Biochemist: The target is the small ribosomal subunit protein bS6 from a Chloroflexota bacterium. How does an antibody cover the greasy side chains on its sheet while accommodating the charged ones around them? Here are the sequences, numbered sequentially along each chain, with HC and LC marking the antibody's heavy and light chains.

Target: MRDYELLYIVHPQVDQEGLTAVIEEVKALIESTGGAVHKVEPWGLRRLAYPIQKVREGQYVLMQIGLDPQGVTEVKRGLKLKELIIRHLIVRMNE

Starting antibody: VH: EVQLVESGGGLVQPGGSLRLSCAASGFTISDYPMTWVRQAPGKGLEWVSVISPGGGTTYADSVKGRFTISRHNSKNTLFLQMNSLRAEDTAVYYCARHDVLQGFDVWGQGTTVTVSS VL: DIQMTQSPSSLSASVGDRVTITCRASQSIDLDLNWYQQKPGKAPKLLIFAARLLETGAPSRFSGSGSGTDFTLTISSLQPEDFATYYCQQDYDLSDATFGQGTKLEIK

A model of the two together, with the target as the first chain:
Amino acid sequence: MRDYELLYIVHPQVDQEGLTAVIEEVKALIESTGGAVHKVEPWGLRRLAYPIQKVREGQYVLMQIGLDPQGVTEVKRGLKLKELIIRHLIVRMNE
Amino acid sequence: EVQLVESGGGLVQPGGSLRLSCAASGFTISDYPMTWVRQAPGKGLEWVSVISPGGGTTYADSVKGRFTISRHNSKNTLFLQMNSLRAEDTAVYYCARHDVLQGFDVWGQGTTVTVSS
Amino acid sequence: DIQMTQSPSSLSASVGDRVTITCRASQSIDLDLNWYQQKPGKAPKLLIFAARLLETGAPSRFSGSGSGTDFTLTISSLQPEDFATYYCQQDYDLSDATFGQGTKLEIK
């Protein structure tokens, strides 16, 4: 299991209760692959570098997570299927 | 205005060391993955190293154990410490910001490193 | 390690030509591919991101297509300022943002 940093952007019209639900769905997705969530850091609403599908802002969430290398592909696929998640980026922490 | 400016390049002998700096303005460096990319004379772009917002670091195999990426958040500056330099490390070194939406959206103009006896 | 292979390595074309450059990934990278333009002595400049989306300020004659392993950059009508080297780059691998070897576009 390696440590990763996951940054994702949630649709700006999602309210606080909805954001909490999205975060729990992402945690469940990671855990379903045998991974772990070590830390969750909501960064709040931030302006996007360009509009995506009529939105100019997004709610950024940073997570520190543990995944097996094979679990990375499964997590990325699951994130792309979530309509409320506009984009994501996963970076390996330390080699 | 968003800007990256590299410095610290120069001529160095094989086995020597050099530290590159990349000063950022117009944005907070710790909010983005920050990357070094190099280009040998007449060659293509080669990814070198990244530091994530959380401080995680990763390196290309060709530089592992010799190069160290770091940042100083209060100075808003990215660094690349290069040790045990080899002739094949001769290149222009760019720093770049990775935007989650757009890949490498901001680049510096580069600083030249020449490793020659 | 995801390897990016561009084709062709170089080509010559005339102003007004339609130009197509391809990029192949060694495994599926979905839409996580970017295209850059680089002129001699200058830093690279982002043209296309997410395989298909045009960067703000990039000319509309540039377009990107593809997904998975095969991607294409198209210039619909070549202009004098488009003679440059073009690179693809993948964002799929979490810690290894590899580039293609480049495609040099020269004046015929």

Structural biologist: Burying hydrocarbon is generally favorable, whereas a charge stripped of water needs a new partner. All structures and outcomes here come from a model's assessment of the interface, not from measurement. Each variant is compared with the template, the best design so far.

Biochemist: What happens with HC tyrosine 59 to lysine plus HC leucine 101 to phenylalanine?

Structural biologist: Predicted affinity is about the same, so the starting design remains the template. In CDR-H3, Phe101 lies against target Ile9, Leu48, Ile52 and Arg87, just as leucine does. In CDR-H2, Lys59 grazes target Glu95, where tyrosine has no lasting contact. Elsewhere, LC Asp32 loses its salt bridge to target Lys80.

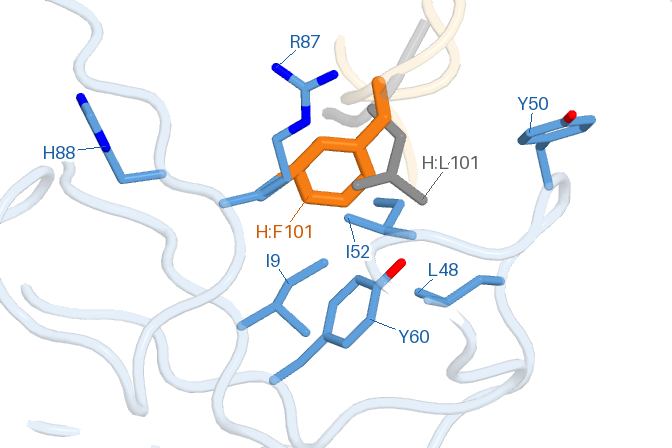
HC leucine 101 to phenylalanine, with the old side chain gray, the new one orange, and target residues including Ile9, Leu48, Ile52 and Arg87 blue. Here and below, any dashes link polar atoms that lie close in one sampled model; the text goes by what most predictions agree on, which may be fewer bonds.

Biochemist: And LC aspartate 32 to asparagine with LC leucine 53 to alanine?

Structural biologist: By the model, this variant is probably less likely to bind, and it is set aside. Asparagine removes the CDR-L1 charge that pairs with target Lys80, while Leu53 in CDR-L2 has no steady contact to lose. The charge may matter, but the variant cannot be placed reliably on the target, so the cause is uncertain.

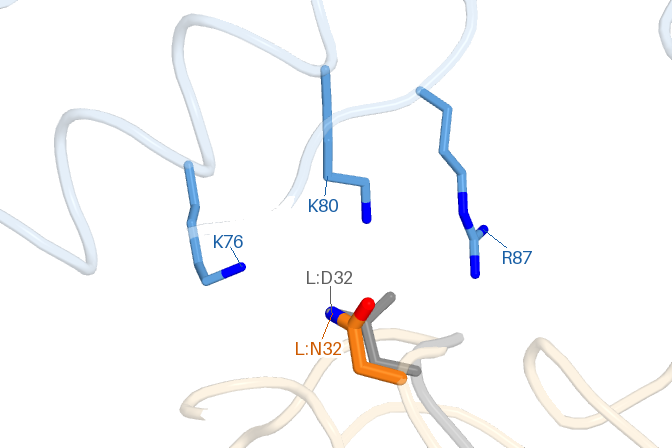
LC aspartate 32 to asparagine, with target Lys76, Lys80 and Arg87.

Biochemist: What about LC leucine 94 to methionine?

Structural biologist: It scores about level with the template, which stays. Leucine at this CDR-L3 position touches target Val91. Methionine also reaches target Leu89, and its backbone hydrogen bonds to that of target Ile90, but the extra contacts bring no evident benefit.

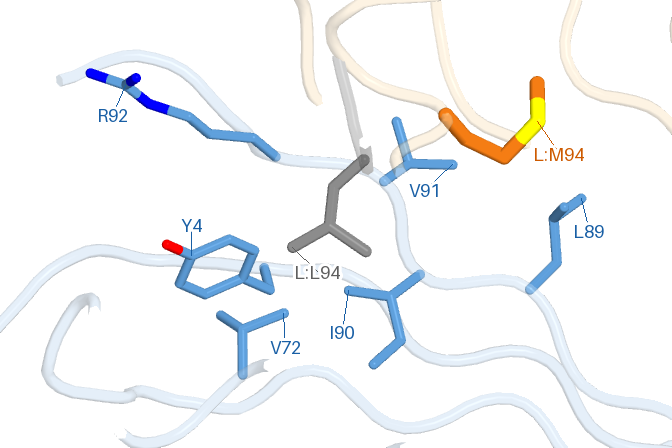
LC leucine 94 to methionine, near target Leu89, Ile90 and Val91.

Biochemist: How about HC proline 53 to threonine with LC leucine 94 to alanine?

Structural biologist: This variant is predicted to bind far more tightly and becomes the template. Pro53 in CDR-H2 rests against target Trp43. Threonine keeps that contact and hydrogen bonds to target Glu5 through both backbone and side chain, which makes sense because proline has neither an amide hydrogen nor a hydroxyl to offer a carboxylate. LC Ala94 touches target Leu89 instead of Val91. HC Pro33, Thr57 and Thr58 also gain contacts along target residues 91 to 93. Neither mutation can take the credit alone.

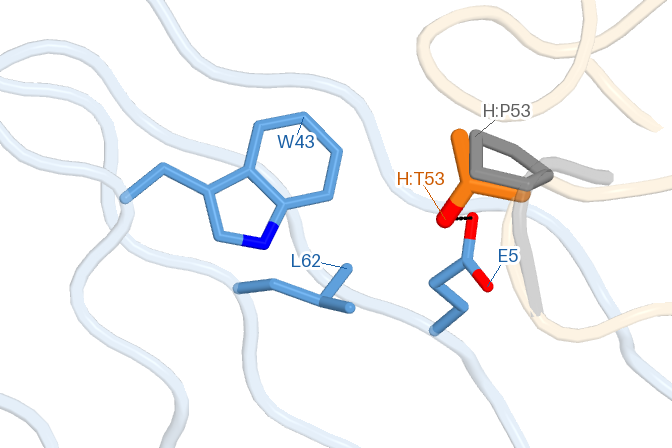
HC proline 53 to threonine, beside target Glu5, Trp43 and Leu62.

Biochemist: What does HC threonine 53 to isoleucine do?

Structural biologist: Predicted affinity increases, and isoleucine is carried forward. It gives up the hydroxyl's bond to target Glu5 but keeps the backbone bond, and extends the packing from target Glu5 and Trp43 to Leu62. I infer that covering this hydrophobic patch is worth more than the side-chain hydrogen bond.

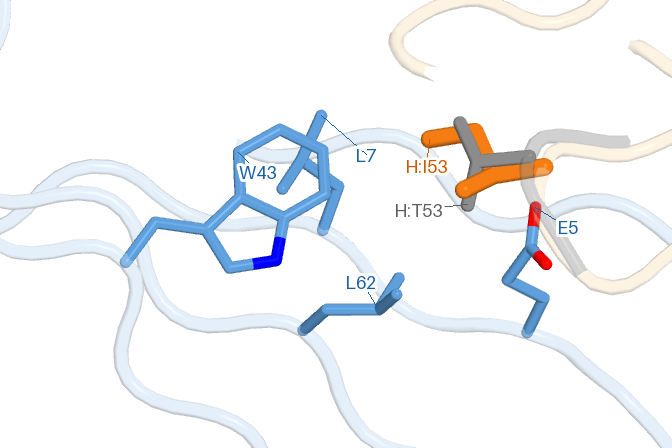
HC threonine 53 to isoleucine, among target Glu5, Leu7, Trp43 and Leu62.

Biochemist: And LC phenylalanine 49 to isoleucine, in the framework?

Structural biologist: It is predicted to bind more weakly, so phenylalanine stays. Both residues touch target Tyr50, but a flat ring may meet that tyrosine better than a branched chain does. Packing is also lost between LC Asp30 and target Lys80, and between LC Ala94 and target Leu89.

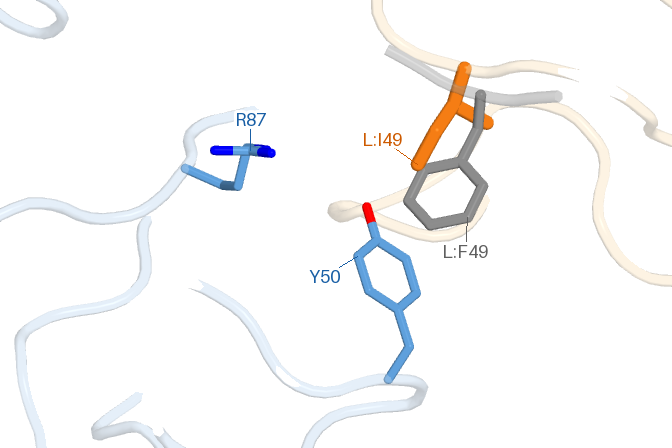
LC phenylalanine 49 to isoleucine, with target Tyr50 and Arg87.

Biochemist: How does HC leucine 101 to isoleucine fare?

Structural biologist: It scores above the template and replaces it. Both isomers contact target Ile9, Leu48, Ile52 and Arg87. A backbone hydrogen bond to that arginine disappears, while neighboring HC Val100 gains packing against it. Branching nearer the backbone may seat the loop better, whereas the extra bulk of phenylalanine shows no gain in its paired variant.

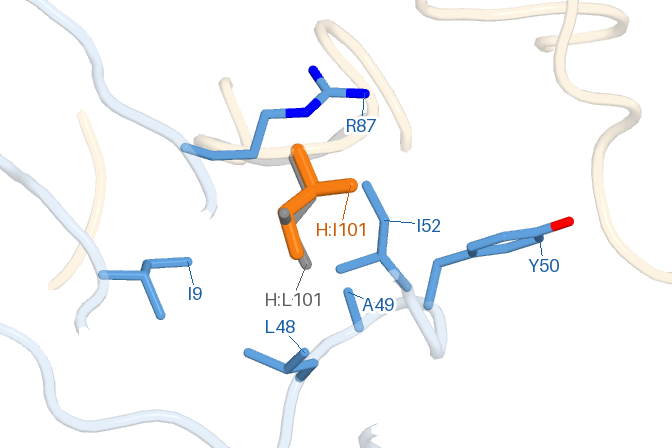
HC leucine 101 to isoleucine, among target Ile9, Leu48, Ile52 and Arg87.

Biochemist: What about HC aspartate 31 to glutamate together with LC serine 95 to proline?

Structural biologist: Predicted affinity decreases, and neither is kept. In CDR-H1, glutamate preserves aspartate's contact with target Trp43 and its salt bridge to target Arg46. In CDR-L3, proline still touches target Arg92 but loses serine's hydrogen bond to that residue's backbone. Some packing on target Leu89 and Val91 goes too. Proline is a plausible culprit, though the pair leaves that unproven.

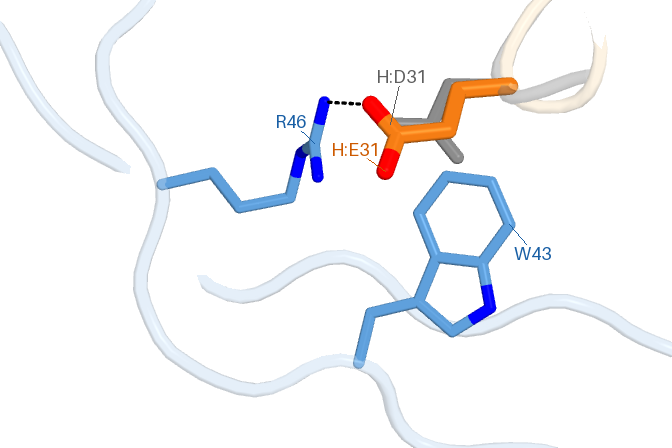
HC aspartate 31 to glutamate, beside target Trp43 and Arg46.

Biochemist: And LC serine 95 to threonine?

Structural biologist: The prediction hardly moves, so serine remains. Threonine keeps both the packing on target Arg92 and the bond to its backbone, consistent with either hydroxyl doing the same job.

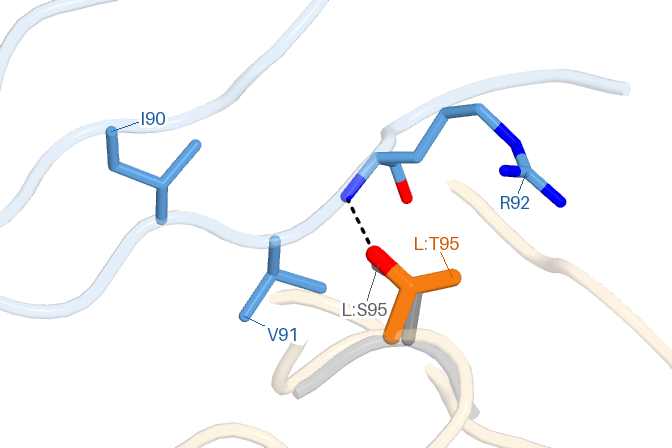
LC serine 95 to threonine, near target Ile90, Val91 and Arg92.

Biochemist: What comes of HC aspartate 31 to isoleucine with HC glutamine 102 to valine?

Structural biologist: The variant is predicted to bind about as well, and the template is unchanged. Ile31 loses the salt bridge to target Arg46 but still touches target Trp43. Val102 in CDR-H3 lies against target Tyr50, as glutamine does. The salt bridge therefore seems dispensable, at least in this combination.

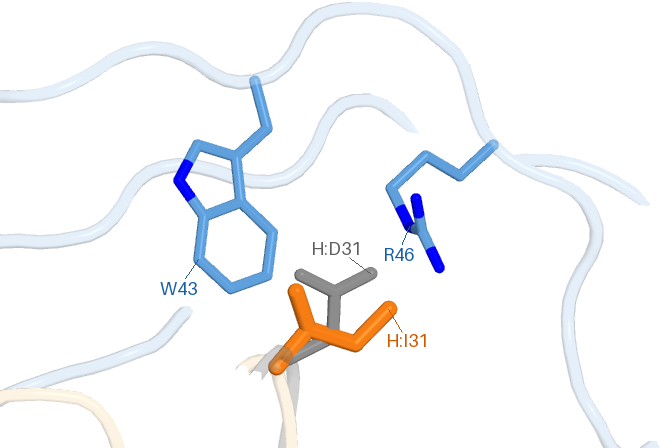
HC aspartate 31 to isoleucine, with target Trp43 and Arg46.

Biochemist: How about HC glycine 56 to aspartate, in CDR-H2?

Structural biologist: It is predicted to bind far worse, so glycine stays. Glycine only brushes target Met93, while aspartate presses against it, and the backbone hydrogen bond between HC Ser52's fellow loop residue Thr57 and that methionine disappears. HC Ser52 loses its packing on target Val91, and HC Thr58 trades packing on target Arg92 for a hydrogen bond. A charged side chain here probably disturbs the close approach of the two backbones.

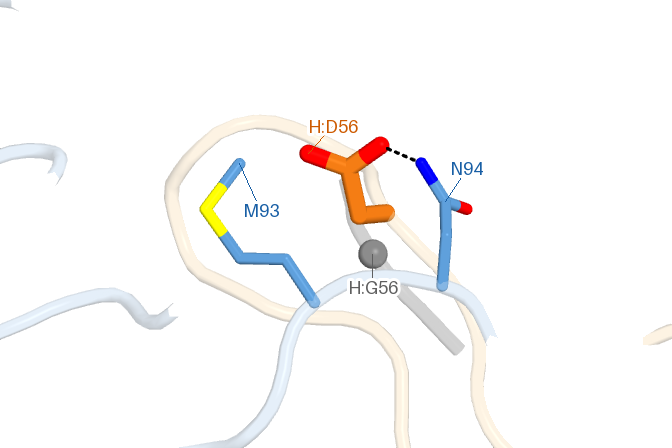
HC glycine 56 to aspartate, beside target Met93 and Asn94.

Biochemist: And next door, HC threonine 57 to lysine?

Structural biologist: Predicted affinity is essentially unchanged, and lysine is not adopted. Both residues bond to target Met93 backbone to backbone, which may explain why such a different side chain is tolerated.

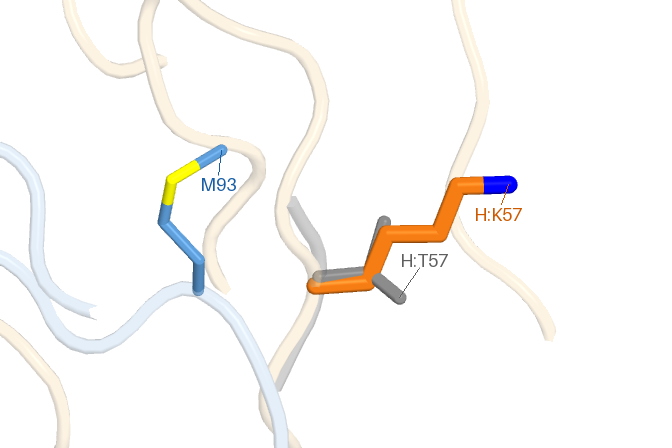
HC threonine 57 to lysine, with target Met93.

Biochemist: What does LC threonine 56 to serine do?

Structural biologist: It scores about the same, so threonine stays. This CDR-L2 residue only skims target Tyr50, and serine makes no persistent contact. That marginal touch apparently contributes little.

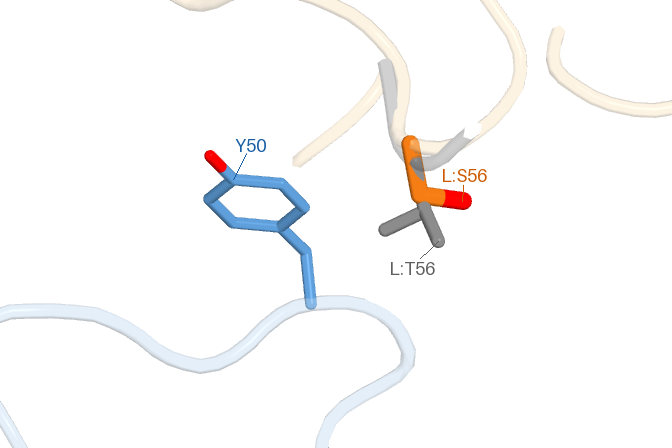
LC threonine 56 to serine, with target Tyr50.

Biochemist: What about HC threonine 58 to asparagine?

Structural biologist: By the model, it is about equally likely to bind, and the template holds. Threonine in CDR-H2 rests against target Arg92 and Glu95. Asparagine loses the glutamate contact but adds hydrogen bonds to the arginine's backbone and side chain. Such bonds replace bonds to water, so their net value may be small.

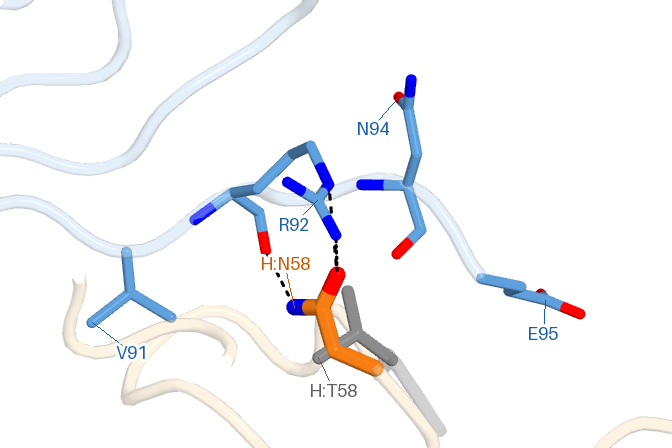
HC threonine 58 to asparagine, near target Arg92, Asn94 and Glu95.

Biochemist: And HC aspartate 105 to tyrosine?

Structural biologist: That variant scores below the template and is dropped. Asp105 in CDR-H3 makes only glancing contact with target Ala49, and tyrosine finds no steady partner on the target. The contacts do not explain the decline.

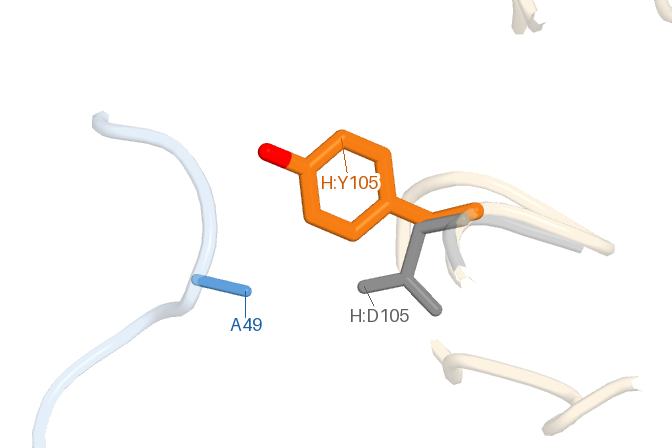
HC aspartate 105 to tyrosine, with target Ala49.

Biochemist: How does HC serine 52 to asparagine fare alongside HC glycine 54 to phenylalanine?

Structural biologist: The pair is predicted to bind more weakly, so neither CDR-H2 mutation is kept. Asn52 exchanges serine's hydrogen bond to target Glu5 for one to the backbone of target Arg92. Phe54 retains glycine's backbone bond to Glu5 and spreads over target residues including Lys39, Glu41, Leu62 and Met93, while HC Pro33 loses contact with target Val91. The ring may cover charges unfavorably, or the loop may shift, but the two mutations cannot be separated.

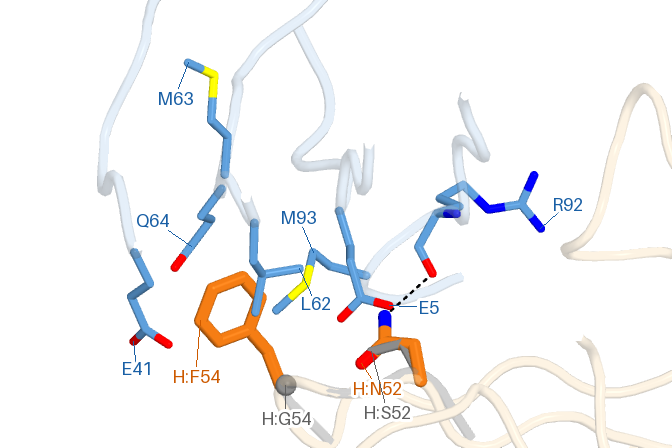
HC serine 52 to asparagine and glycine 54 to phenylalanine, among target Glu5, Glu41, Leu62, Arg92 and Met93.

Biochemist: What happens with HC threonine 57 to serine plus LC aspartate 91 to threonine?

Structural biologist: This variant is predicted to bind better and becomes the template. Ser57 keeps the backbone bond to target Met93. In CDR-L3, Asp91 grazes target Leu89, whereas threonine has no stable contact, and LC Ala94 also loses its packing on that leucine. Removing a charge near a hydrophobic residue could help, but the contacts offer no clear explanation, and neither mutation is isolated.

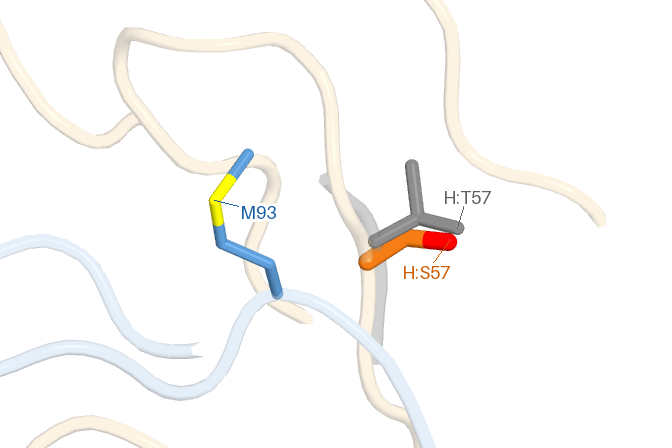
HC threonine 57 to serine, beside target Met93.

Biochemist: Which design is best overall?

Structural biologist: That latest template, which is predicted to bind far better than the start and has a confidently modelled interface. It carries HC Ile53, Ser57 and Ile101, with LC Thr91 and Ala94.

Its sequence is: VH: EVQLVESGGGLVQPGGSLRLSCAASGFTISDYPMTWVRQAPGKGLEWVSVISIGGGSTYADSVKGRFTISRHNSKNTLFLQMNSLRAEDTAVYYCARHDVIQGFDVWGQGTTVTVSS VL: DIQMTQSPSSLSASVGDRVTITCRASQSIDLDLNWYQQKPGKAPKLLIFAARLLETGAPSRFSGSGSGTDFTLTISSLQPEDFATYYCQQTYDASDATFGQGTKLEIK

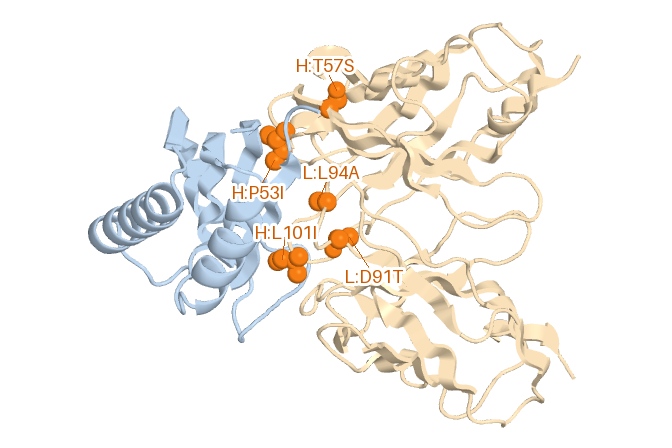
The whole final complex, with the target pale blue, the binder pale orange, and side chains that differ from the start as orange spheres.

Biochemist: So what does this target want from a binder?

Structural biologist: The predictions favor branched hydrophobic side chains on two patches: HC Ile53 against target Trp43 and Leu62, and HC Ile101 against target Ile9, Leu48 and Ile52, with HC Val100 covering target Tyr60 and Leu89. They also favor a CDR-H2 backbone that can hydrogen bond to target Glu5 through positions 53 and 54, and to target Met93 through position 57. In the light chain, they point to an aromatic residue at 49 for target Tyr50, probably a small hydroxyl at 95 for target Arg92, and more tentatively an acidic CDR-L1 near target Lys80.

HC positions 57 and 58 and LC position 56 appear tolerant of the substitutions tried. The predictions argue most strongly against aspartate in place of HC Gly56, and also against tyrosine at HC 105 and enlarging HC Ser52 and Gly54 together. Overall, they favor well-fitted side chains and preserved backbone hydrogen bonds over simply adding contacts.